The target is an HTH merR-type domain-containing protein from Pleurocapsales.

Target sequence: MASLLIMGEAFFTSTEASKITGCSRRQLQYWRRQGVVVPTVNPGGKGRNVYYSESDLLILAVMEYLLSIGLNFDTSLTALNILMTKNLFLSAKSWTKDQTRLMFFLSLDNEEVRLENFNVELAKQKLEEGYPVIPFCCDRIYDKLQSNLKYFHQGQSDISCRENN

Starting binder: SDEVIKEVLEVLAQLDPDNEKVIEYKDDFLAMAEKYKGETDPKEREIALRFFRAILPMLRKLLEEERRNQ

Predicted starting complex, target first:
Amino acid sequence: MASLLIMGEAFFTSTEASKITGCSRRQLQYWRRQGVVVPTVNPGGKGRNVYYSESDLLILAVMEYLLSIGLNFDTSLTALNILMTKNLFLSAKSWTKDQTRLMFFLSLDNEEVRLENFNVELAKQKLEEGYPVIPFCCDRIYDKLQSNLKYFHQGQSDISCRENN
Amino acid sequence: SDEVIKEVLEVLAQLDPDNEKVIEYKDDFLAMAEKYKGETDPKEREIALRFFRAILPMLRKLLEEERRNQ
């Protein structure tokens, strides 16, 4: 497997992005085609490799998280688009925990998704009104991604140095 | 800014065309360079420049390895 280890404003192949985020390569391809996460380099994939930026990896990690907690694809995409509209992930390094602790409110038929700052009293009120409430911690997803990036870089170094086991 | 792209293209030109660590990606690097030359959108130009800055150290390392093996 060929790997492009890119320092600074890092870029990743689909294989690397898959390993780092836990998304399968088939999911990455499907999501690119659906416009869910468009890789920064060669988003059309016209006969060449695509490359994901670190920002793209964070968006992938969020989408993977939303699906992993049981949201269907359309609801997850709507939630992701709301998050992207607020530019929350572009400034994640500068946030306090209070600013990154959010909650989604869903209609029972999943036709409407709202995002609010996490607030226990508002969450109770919405639950009493019959809305599903999903707490969402941007900072935890970011921290997990940074940990995965660290392990990925360490694995690349260890593999290249190994000869006998 | 344009200097980093020039250096990438110079290193690519000096590498063995069949270098197995680069051959899979060489067309992508060349296509990005051509796109940068014709691109007027500042955001798209900056993406290309960041990409070239990221890969240049790796390319230099590969060229040193080729020269060491001669």
């Amino acid at each position: 497997m060929a790997s492009l280890l890119i320092m600074g404003e890092a870029f990743f192949t689909s294989t690397e992005a898959s390993k780092i985020t836990g998304c399968s390569r088939r999911q990455l391809q499907y999501w690119r085609r659906q416009g869910v996460v468009v890789p920064t380099v060669n988003p059309g994939g016209k006969g060449r490799n695509v490359y994901y930026s670190e920002s793209d990896l964070l968006i992938l990690a969020v989408m993977e998280y939303l699906l992993s907690i049981g949201l269907n694809f359309d609801t997850s995409l709507t939630a992701l688009n709301i998050l992207m509209t607020k530019n929350l992930f572009l400034s994640a390094k500068s946030w306090t925990k209070d600013q990154t602790r959010l909650m989604f409110f869903l209609s029972l038929d999943n036709e409407e998704v709202r995002l609010e700052n996490f607030n226990v009293e508002l969450a109770k009120q919405k639950l009493e009104e019959g809305y599903p409430v999903i707490p969402f911690c941007c900072d935890r997803i970011y921290d997990k991604l940074q940990s995965n990036l660290k392990y990925f870089h360490q694995g690349q170094s260890d593999i290249s140095c190994r000869e006998n086991n | 800014s344009d200097e980093v792209i020039k250096e990438v293209l110079e290193v690519l030109a000096q590498l063995d065309p069949d270098n197995e660590k680069v051959i899979e990606y060489k067309d992508d690097f060349l296509a990005m360079a051509e796109k940068y030359k014709g691109e007027t959108d500042p955001k798209e130009r900056e993406i290309a420049l960041r990409f070239f800055r990221a890969i240049l150290p790796m390319l230099r390392k590969l060229l040193e390895e080729e020269r060491r093996n001669q």

Every structure here, and every verdict on whether binding rises, falls or holds, is computed rather than measured.

## Mutant 1

Q: The starting binder has no reliable placement on the target, so its helix 2 residues Glu24, Tyr25 and Met32 have no known partners. Does E24A/Y25F/M32Q affect binding?

A: It seems to: predicted binding weakens. The mutant cannot be placed either, so no contact explains the decline. The starting binder remains the working design.

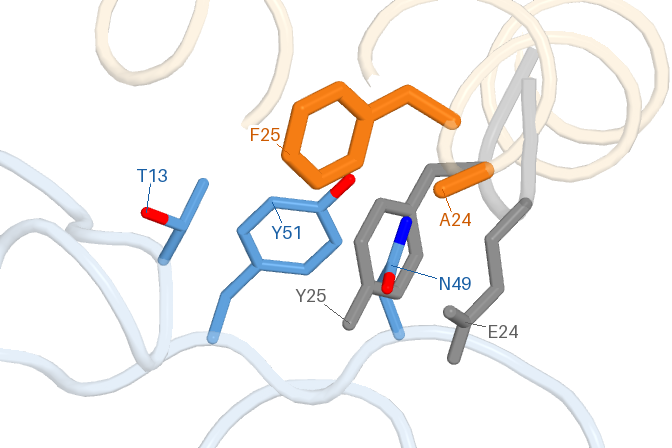
Y25F and E24A near target Thr13, Asn49 and Tyr51, with the old binder laid onto the new pose (old side chains gray, new ones orange, target residues blue). Each close-up shows one of several predicted models, with close polar atoms joined by dashes; only those that persist from model to model count as bonds in the text.

## Mutant 2

Q: Binder Lys35 (helix 2) and Ala54 (helix 3) also lack known partners. Might K35E/A54F be expected to bind more poorly?

A: No; it should bind better, and a credible pose emerges. Glu35 forms a salt bridge with target Arg48, while Phe54 rests against target Ala10, Phe11 and Ile159. Matching charges and a larger nonpolar surface could both contribute. Both changes enter the working design.

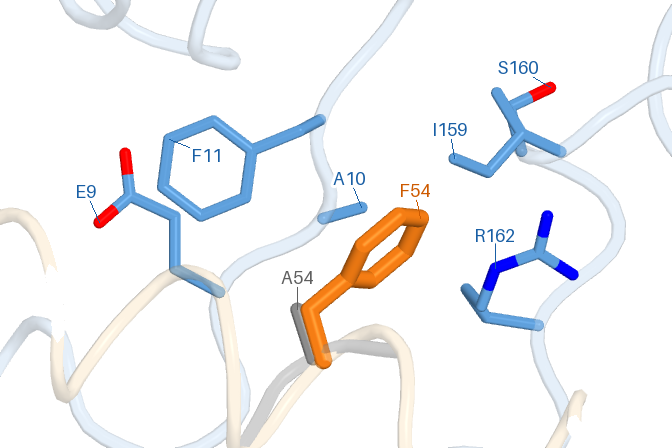
A54F near target Ala10, Phe11 and Ile159, with the old binder laid onto the new pose.

## Mutant 3

Q: Binder Glu24 grazes target Asn49, Glu46 has no lasting partner, and Phe51 lies against target Phe11, Val41 and Tyr51. What does E24P/E46F/F51L do to binding?

A: It greatly weakens predicted binding, and the pose becomes uncertain. Leucine may fill that hydrophobic patch poorly, and proline may disrupt helix 2.

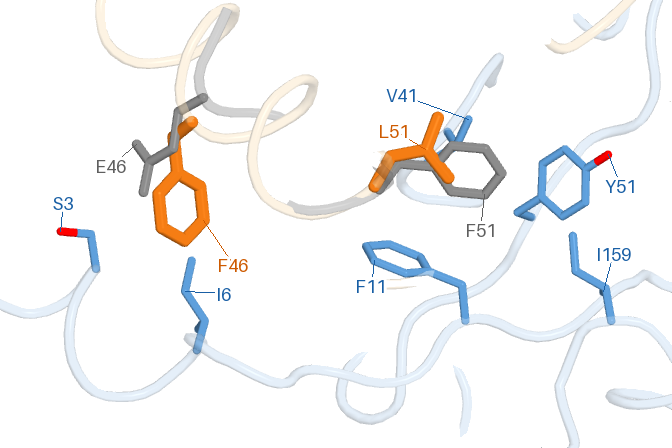
F51L and E46F laid onto the earlier pose, with target Phe11, Val41 and Tyr51.

## Mutant 4

Q: Binder Met32 leans on target Val41, while Asp27 and Pro57 make no stable contact. Which way does affinity move with D27E/M32Q/P57R?

A: Upward, in the prediction. Arg57 gains a salt bridge and a backbone hydrogen bond with target Glu9, plausibly the main benefit. Gln32 only brushes target Val41 and Asn42, and Glu27 has no firm partner. As the binder shifts, Phe54 reaches target Tyr51, while Tyr25 and Asp28 give up some packing. All three changes are kept.

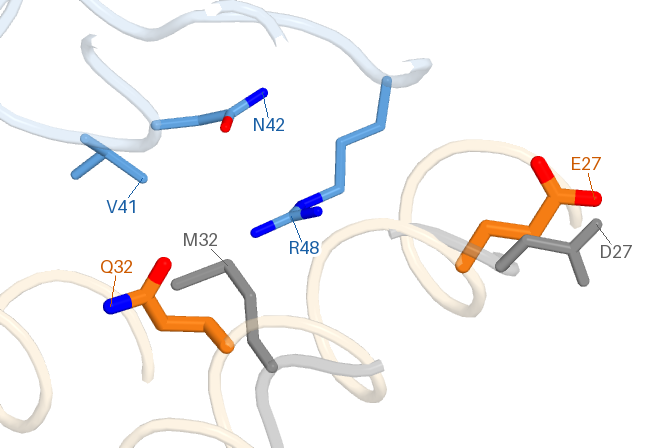
M32Q and D27E with target Val41, Asn42 and Arg48.

## Mutant 5

Q: Binder Arg50 hydrogen-bonds to the backbone of target Gly8 and lies on target Phe11. Phe51 covers its hydrophobic patch, and Lys21 is free. Plainly, does K21Y/R50I/F51L help or harm?

A: It harms predicted binding badly, leaving no dependable pose. Isoleucine's side chain cannot donate that hydrogen bond. F51L again accompanies a collapse, which suggests the ring matters, though this change is never tested alone.

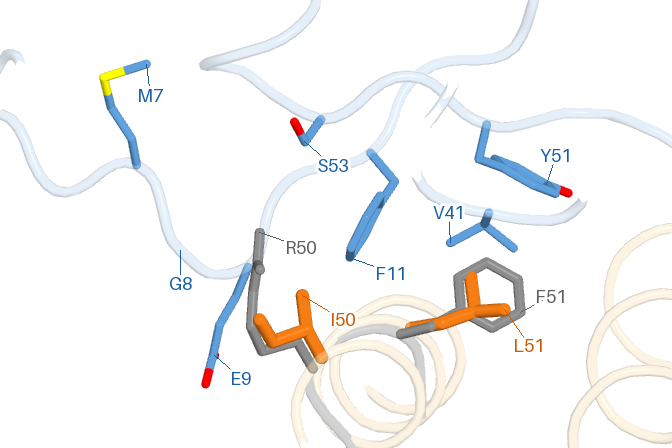
F51L and R50I laid onto the earlier pose, with target Gly8, Phe11, Val41 and Tyr51.

## Mutant 6

Q: Binder Asp28 nestles against target Asn49 and Tyr51, hydrogen-bonding to both, and Ile47 rests on target Thr40. Does D28Y/I47V affect binding?

A: It seems to: predicted binding falls steeply, and the placement is lost. Tyrosine is probably too bulky for this polar site, and valine offers Thr40 less surface.

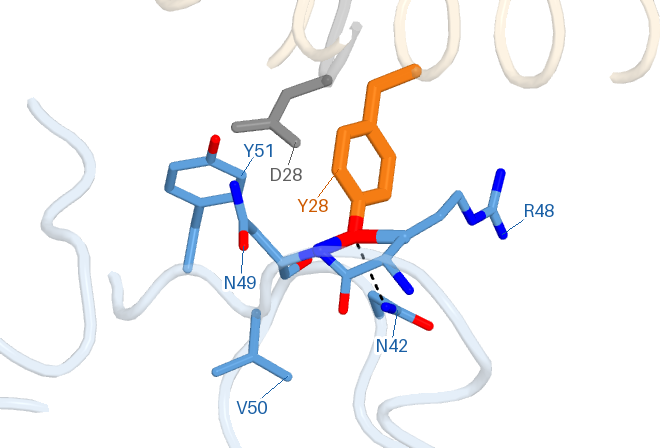
D28Y with target Arg48, Asn49 and Tyr51.

## Mutant 7

Q: Binder Asp28 holds those same bonds, and Gln32 skims target Val41 and Asn42. Might D28S/Q32T be expected to bind more poorly?

A: Yes, poorer binding is expected. Ser28 only grazes target Arg48, Asn49 and Tyr51, and Thr32 grazes target Val41. Binder Glu24 picks up a hydrogen bond to Asn49, but this apparently cannot replace the aspartate's bonds.

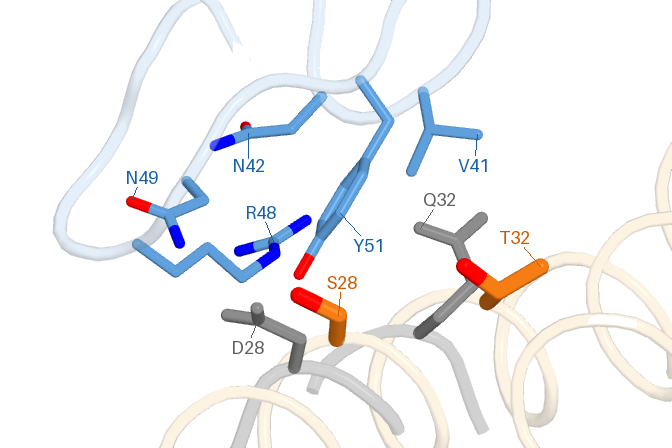
D28S and Q32T with target Val41, Arg48, Asn49 and Tyr51.

## Mutant 8

Q: Binder Arg68 lightly touches target Ser160 and Asn164, while Asp28 bonds to target Asn49 and Tyr51. What does D28N/R68H do to binding?

A: It sharply weakens predicted binding. Asn28 bonds to the Asn49 backbone and packs against Tyr51, but no longer hydrogen-bonds to that tyrosine. His68 has no regular partner. Asparagine nearly matches aspartate in shape, so the site may need a charged group with two accepting oxygens.

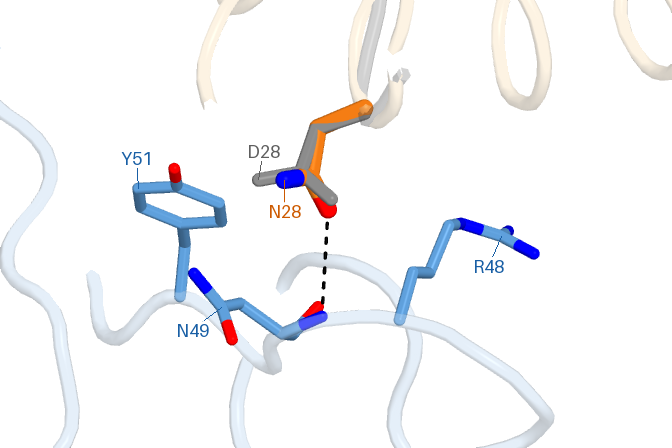
D28N with target Arg48, Asn49 and Tyr51.

## Mutant 9

Q: Binder Phe54 lies on target Phe11 and Tyr51, Arg57 pairs with target Glu9, and Glu64 is free. Which way does affinity move with F54A/R57P/E64A?

A: Far downward, by prediction, with no trustworthy pose. Restoring two starting residues removes an aromatic contact and a salt bridge together, which likely unseats helix 3.

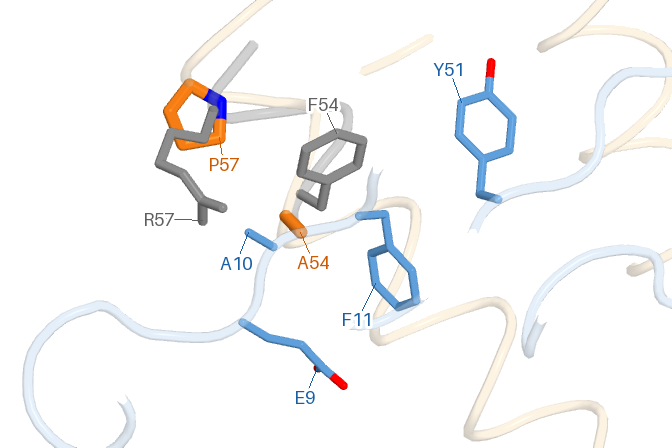
F54A and R57P with target Glu9, Ala10, Phe11 and Tyr51.

## Mutant 10

Q: Binder Ile47 meets target Thr40, Phe54 meets target Phe11 and Tyr51, and Arg68 brushes target Ser160 and Asn164. Does I47L/F54M/R68K help or harm?

A: It does great harm to modelled binding, and the binder has no settled position. Each change preserves broad chemical character, so shape may be the issue: flexible methionine could be a poor substitute for a flat ring.

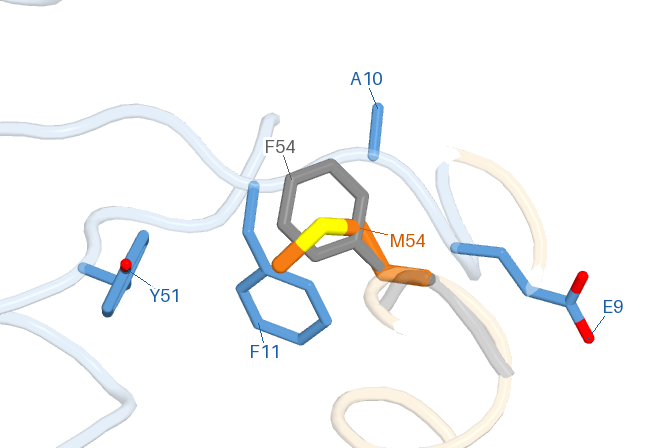
F54M laid onto the earlier pose, with target Ala10, Phe11 and Tyr51.

## Mutant 11

Q: Binder Tyr25 grazes target Tyr51, Ile47 sits on target Thr40, and Glu65 grazes target Ser160. Does Y25K/I47F/E65A affect binding?

A: It seems to: predicted binding drops heavily, and no clear pose survives. Phenylalanine may crowd Thr40, though the other changes could share the blame.

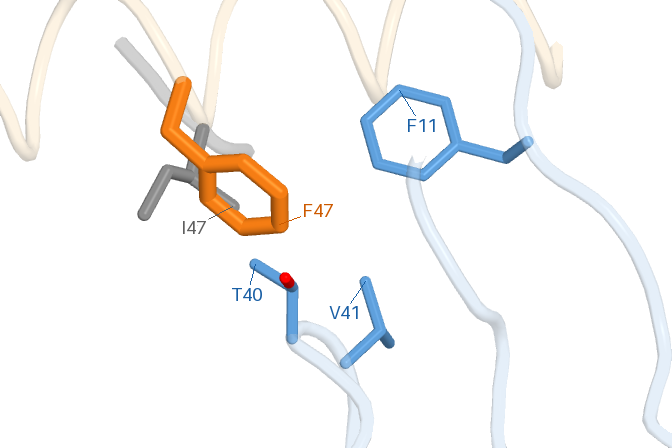
I47F with target Phe11, Thr40 and Val41.

## Mutant 12

Q: Binder Ile23 and Met58 have no consistent partners, and Asn69 hydrogen-bonds to target Asn164. Might I23E/M58K/N69R be expected to bind more poorly?

A: No; it should bind better. The new residues touch little: Glu23 brushes target Arg48, Arg69 brushes target Glu163, and Lys58 stays free. The gain may come from a shift that brings binder Glu24 and Glu27 against Arg48 and bonds Glu24 to target Asn49, while Ala31 and Glu35 leave Arg48. This becomes the working design.

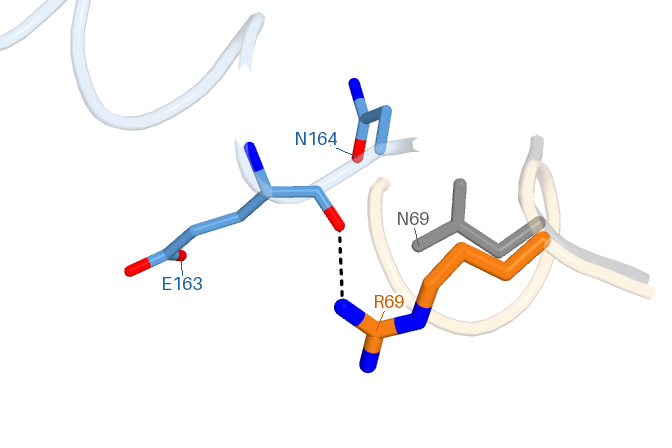
N69R with target Glu163 and Asn164.

## Mutant 13

Q: Binder Glu24 touches target Arg48 and bonds to target Asn49. Glu27 lies along target Gly47 and forms a salt bridge with Arg48, while Pro42 is free. What does E24W/E27W/P42Y do to binding?

A: It weakens predicted binding severely. Trp24 and Tyr42 find no lasting partner, and Trp27 only skims Gly47 and Arg48. The binder moves, returning Glu35 to Arg48 but pulling Asp28 off it. This loop appears to prefer acids to bulky rings.

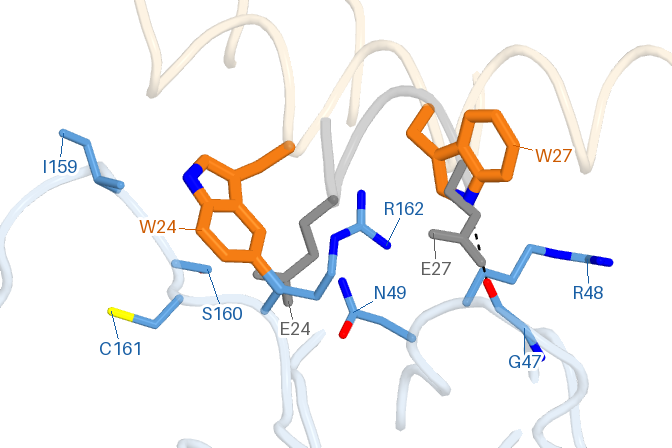
E24W and E27W with target Gly47, Arg48 and Asn49.

## Mutant 14

Q: Binder Glu27 pairs with target Arg48, Pro42 is free, and Lys61 grazes target Ser160. Which way does affinity move with E27D/P42A/K61E?

A: Nowhere much; predicted affinity stays about level. Asp27 loses contact with target Gly47 but keeps the salt bridge, so charge seems to matter more than length here. Ala42 and Glu61 make no firm contact. The working design is unchanged.

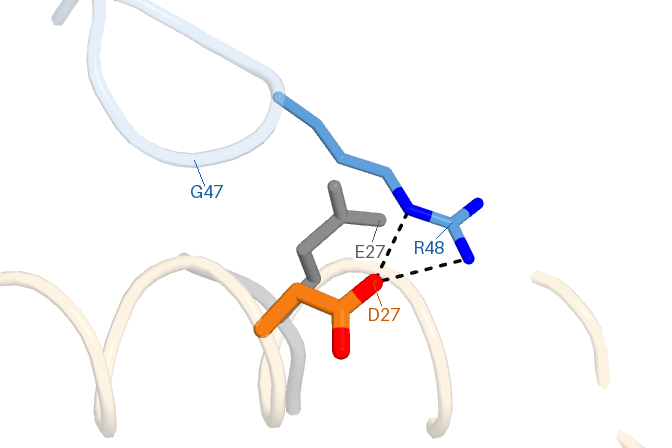
E27D with target Gly47 and Arg48.

## Mutant 15

Q: Binder Glu35 now pairs with target Lys46, Ile47 rests on target Thr40, and Phe54 covers target Glu9, Ala10, Phe11 and Tyr51. Does E35L/I47T/F54W help or harm?

A: It harms predicted binding. Thr47 still meets Thr40, and Trp54 keeps the old partners except Glu9, but Leu35 cannot form a salt bridge. That loss, with a shift that loosens helix 2 from target Lys46 and Arg48, may explain the decline.

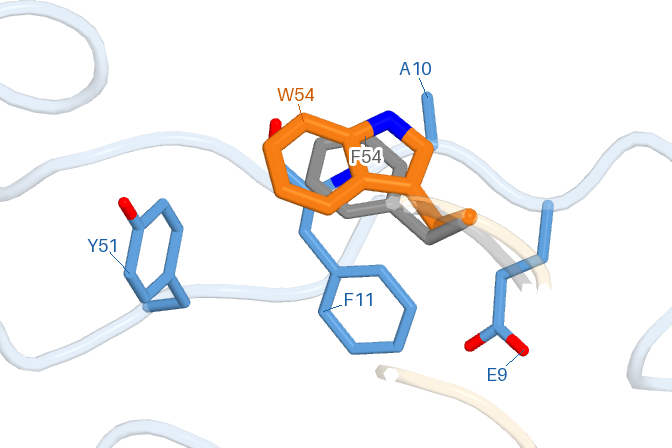
F54W with target Glu9, Ala10, Phe11 and Tyr51, the old binder laid onto the new pose.

## Mutant 16

Q: Binder Glu20 brushes target Arg48, while Asp28 hydrogen-bonds to the target's Arg48 and Asn49 backbone and its Asn49 and Tyr51 side chains. Does E20M/D28N affect binding?

A: It seems to: predicted binding is much weaker. Met20 loses contact, and Asn28 touches Arg48 and Tyr51 without those bonds. The binder shifts, breaking Glu27's salt bridge, and a new one between Lys58 and target Glu9 fails to compensate. Again the carboxylate at 28 looks central.

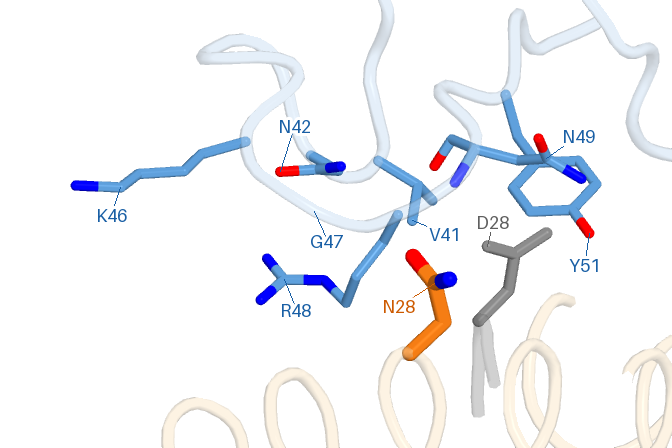
D28N with target Arg48, Asn49 and Tyr51.

## Mutant 17

Q: Binder Val8 (helix 1) and Lys58 have no regular target partners, while Glu27 pairs with target Arg48. Might V8A/E27N/K58M be expected to bind more poorly?

A: Yes, weaker binding is expected. None of the new residues holds a contact, and binder Glu24 and Asp28 slip off Arg48 as Glu35 returns to it. Since aspartate was tolerated at 27, the missing charge is a likely cause.

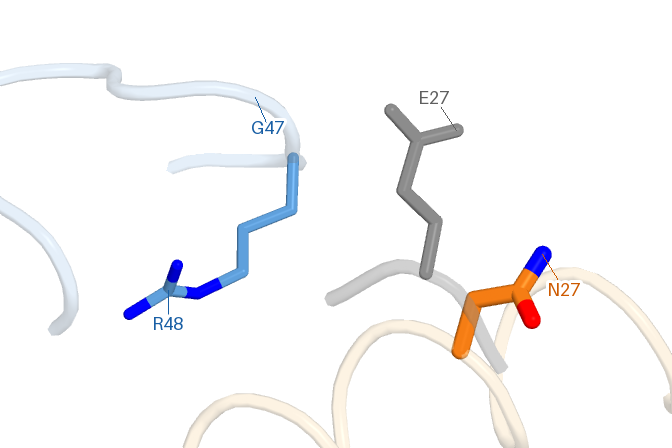
E27N with target Gly47 and Arg48.

## What the target wants

The best design is mutant 12, carrying I23E/D27E/M32Q/K35E/A54F/P57R/M58K/N69R. It has a confidently modelled interface and is predicted to bind far better than the start.

Final binder: SDEVIKEVLEVLAQLDPDNEKVEEYKEDFLAQAEEYKGETDPKEREIALRFFRFILRKLRKLLEEERRRQ

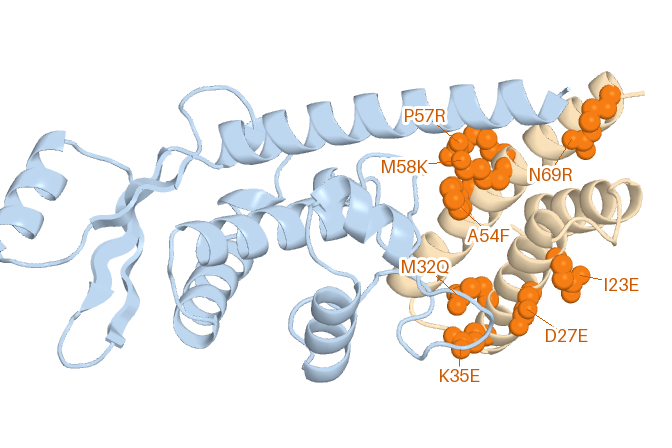
The whole final complex, with the target pale blue, the binder pale orange, and side chains that differ from the start as orange spheres.

On binder helix 2, the predictions favor acids facing the target loop from Lys46 to Tyr51. Asp28 supplies a web of hydrogen bonds, either acid at 27 pairs with Arg48, Glu24 bonds to Asn49, and Glu35 pairs with Lys46. Binder Ala31 and Gln32 add packing against target Lys46 and Val41.

On helix 3, they favor phenylalanines at 51 and 54 against target Phe11 and Tyr51, isoleucine at 47 against target Thr40, and arginines at 50, 53 and 57 around target Glu9.

They argue against replacing Asp28, even with asparagine, against neutral residues at 24, 27 or 35, and against swapping either phenylalanine for a non-aromatic residue. Because every mutant combines changes, these preferences for individual positions remain inferences.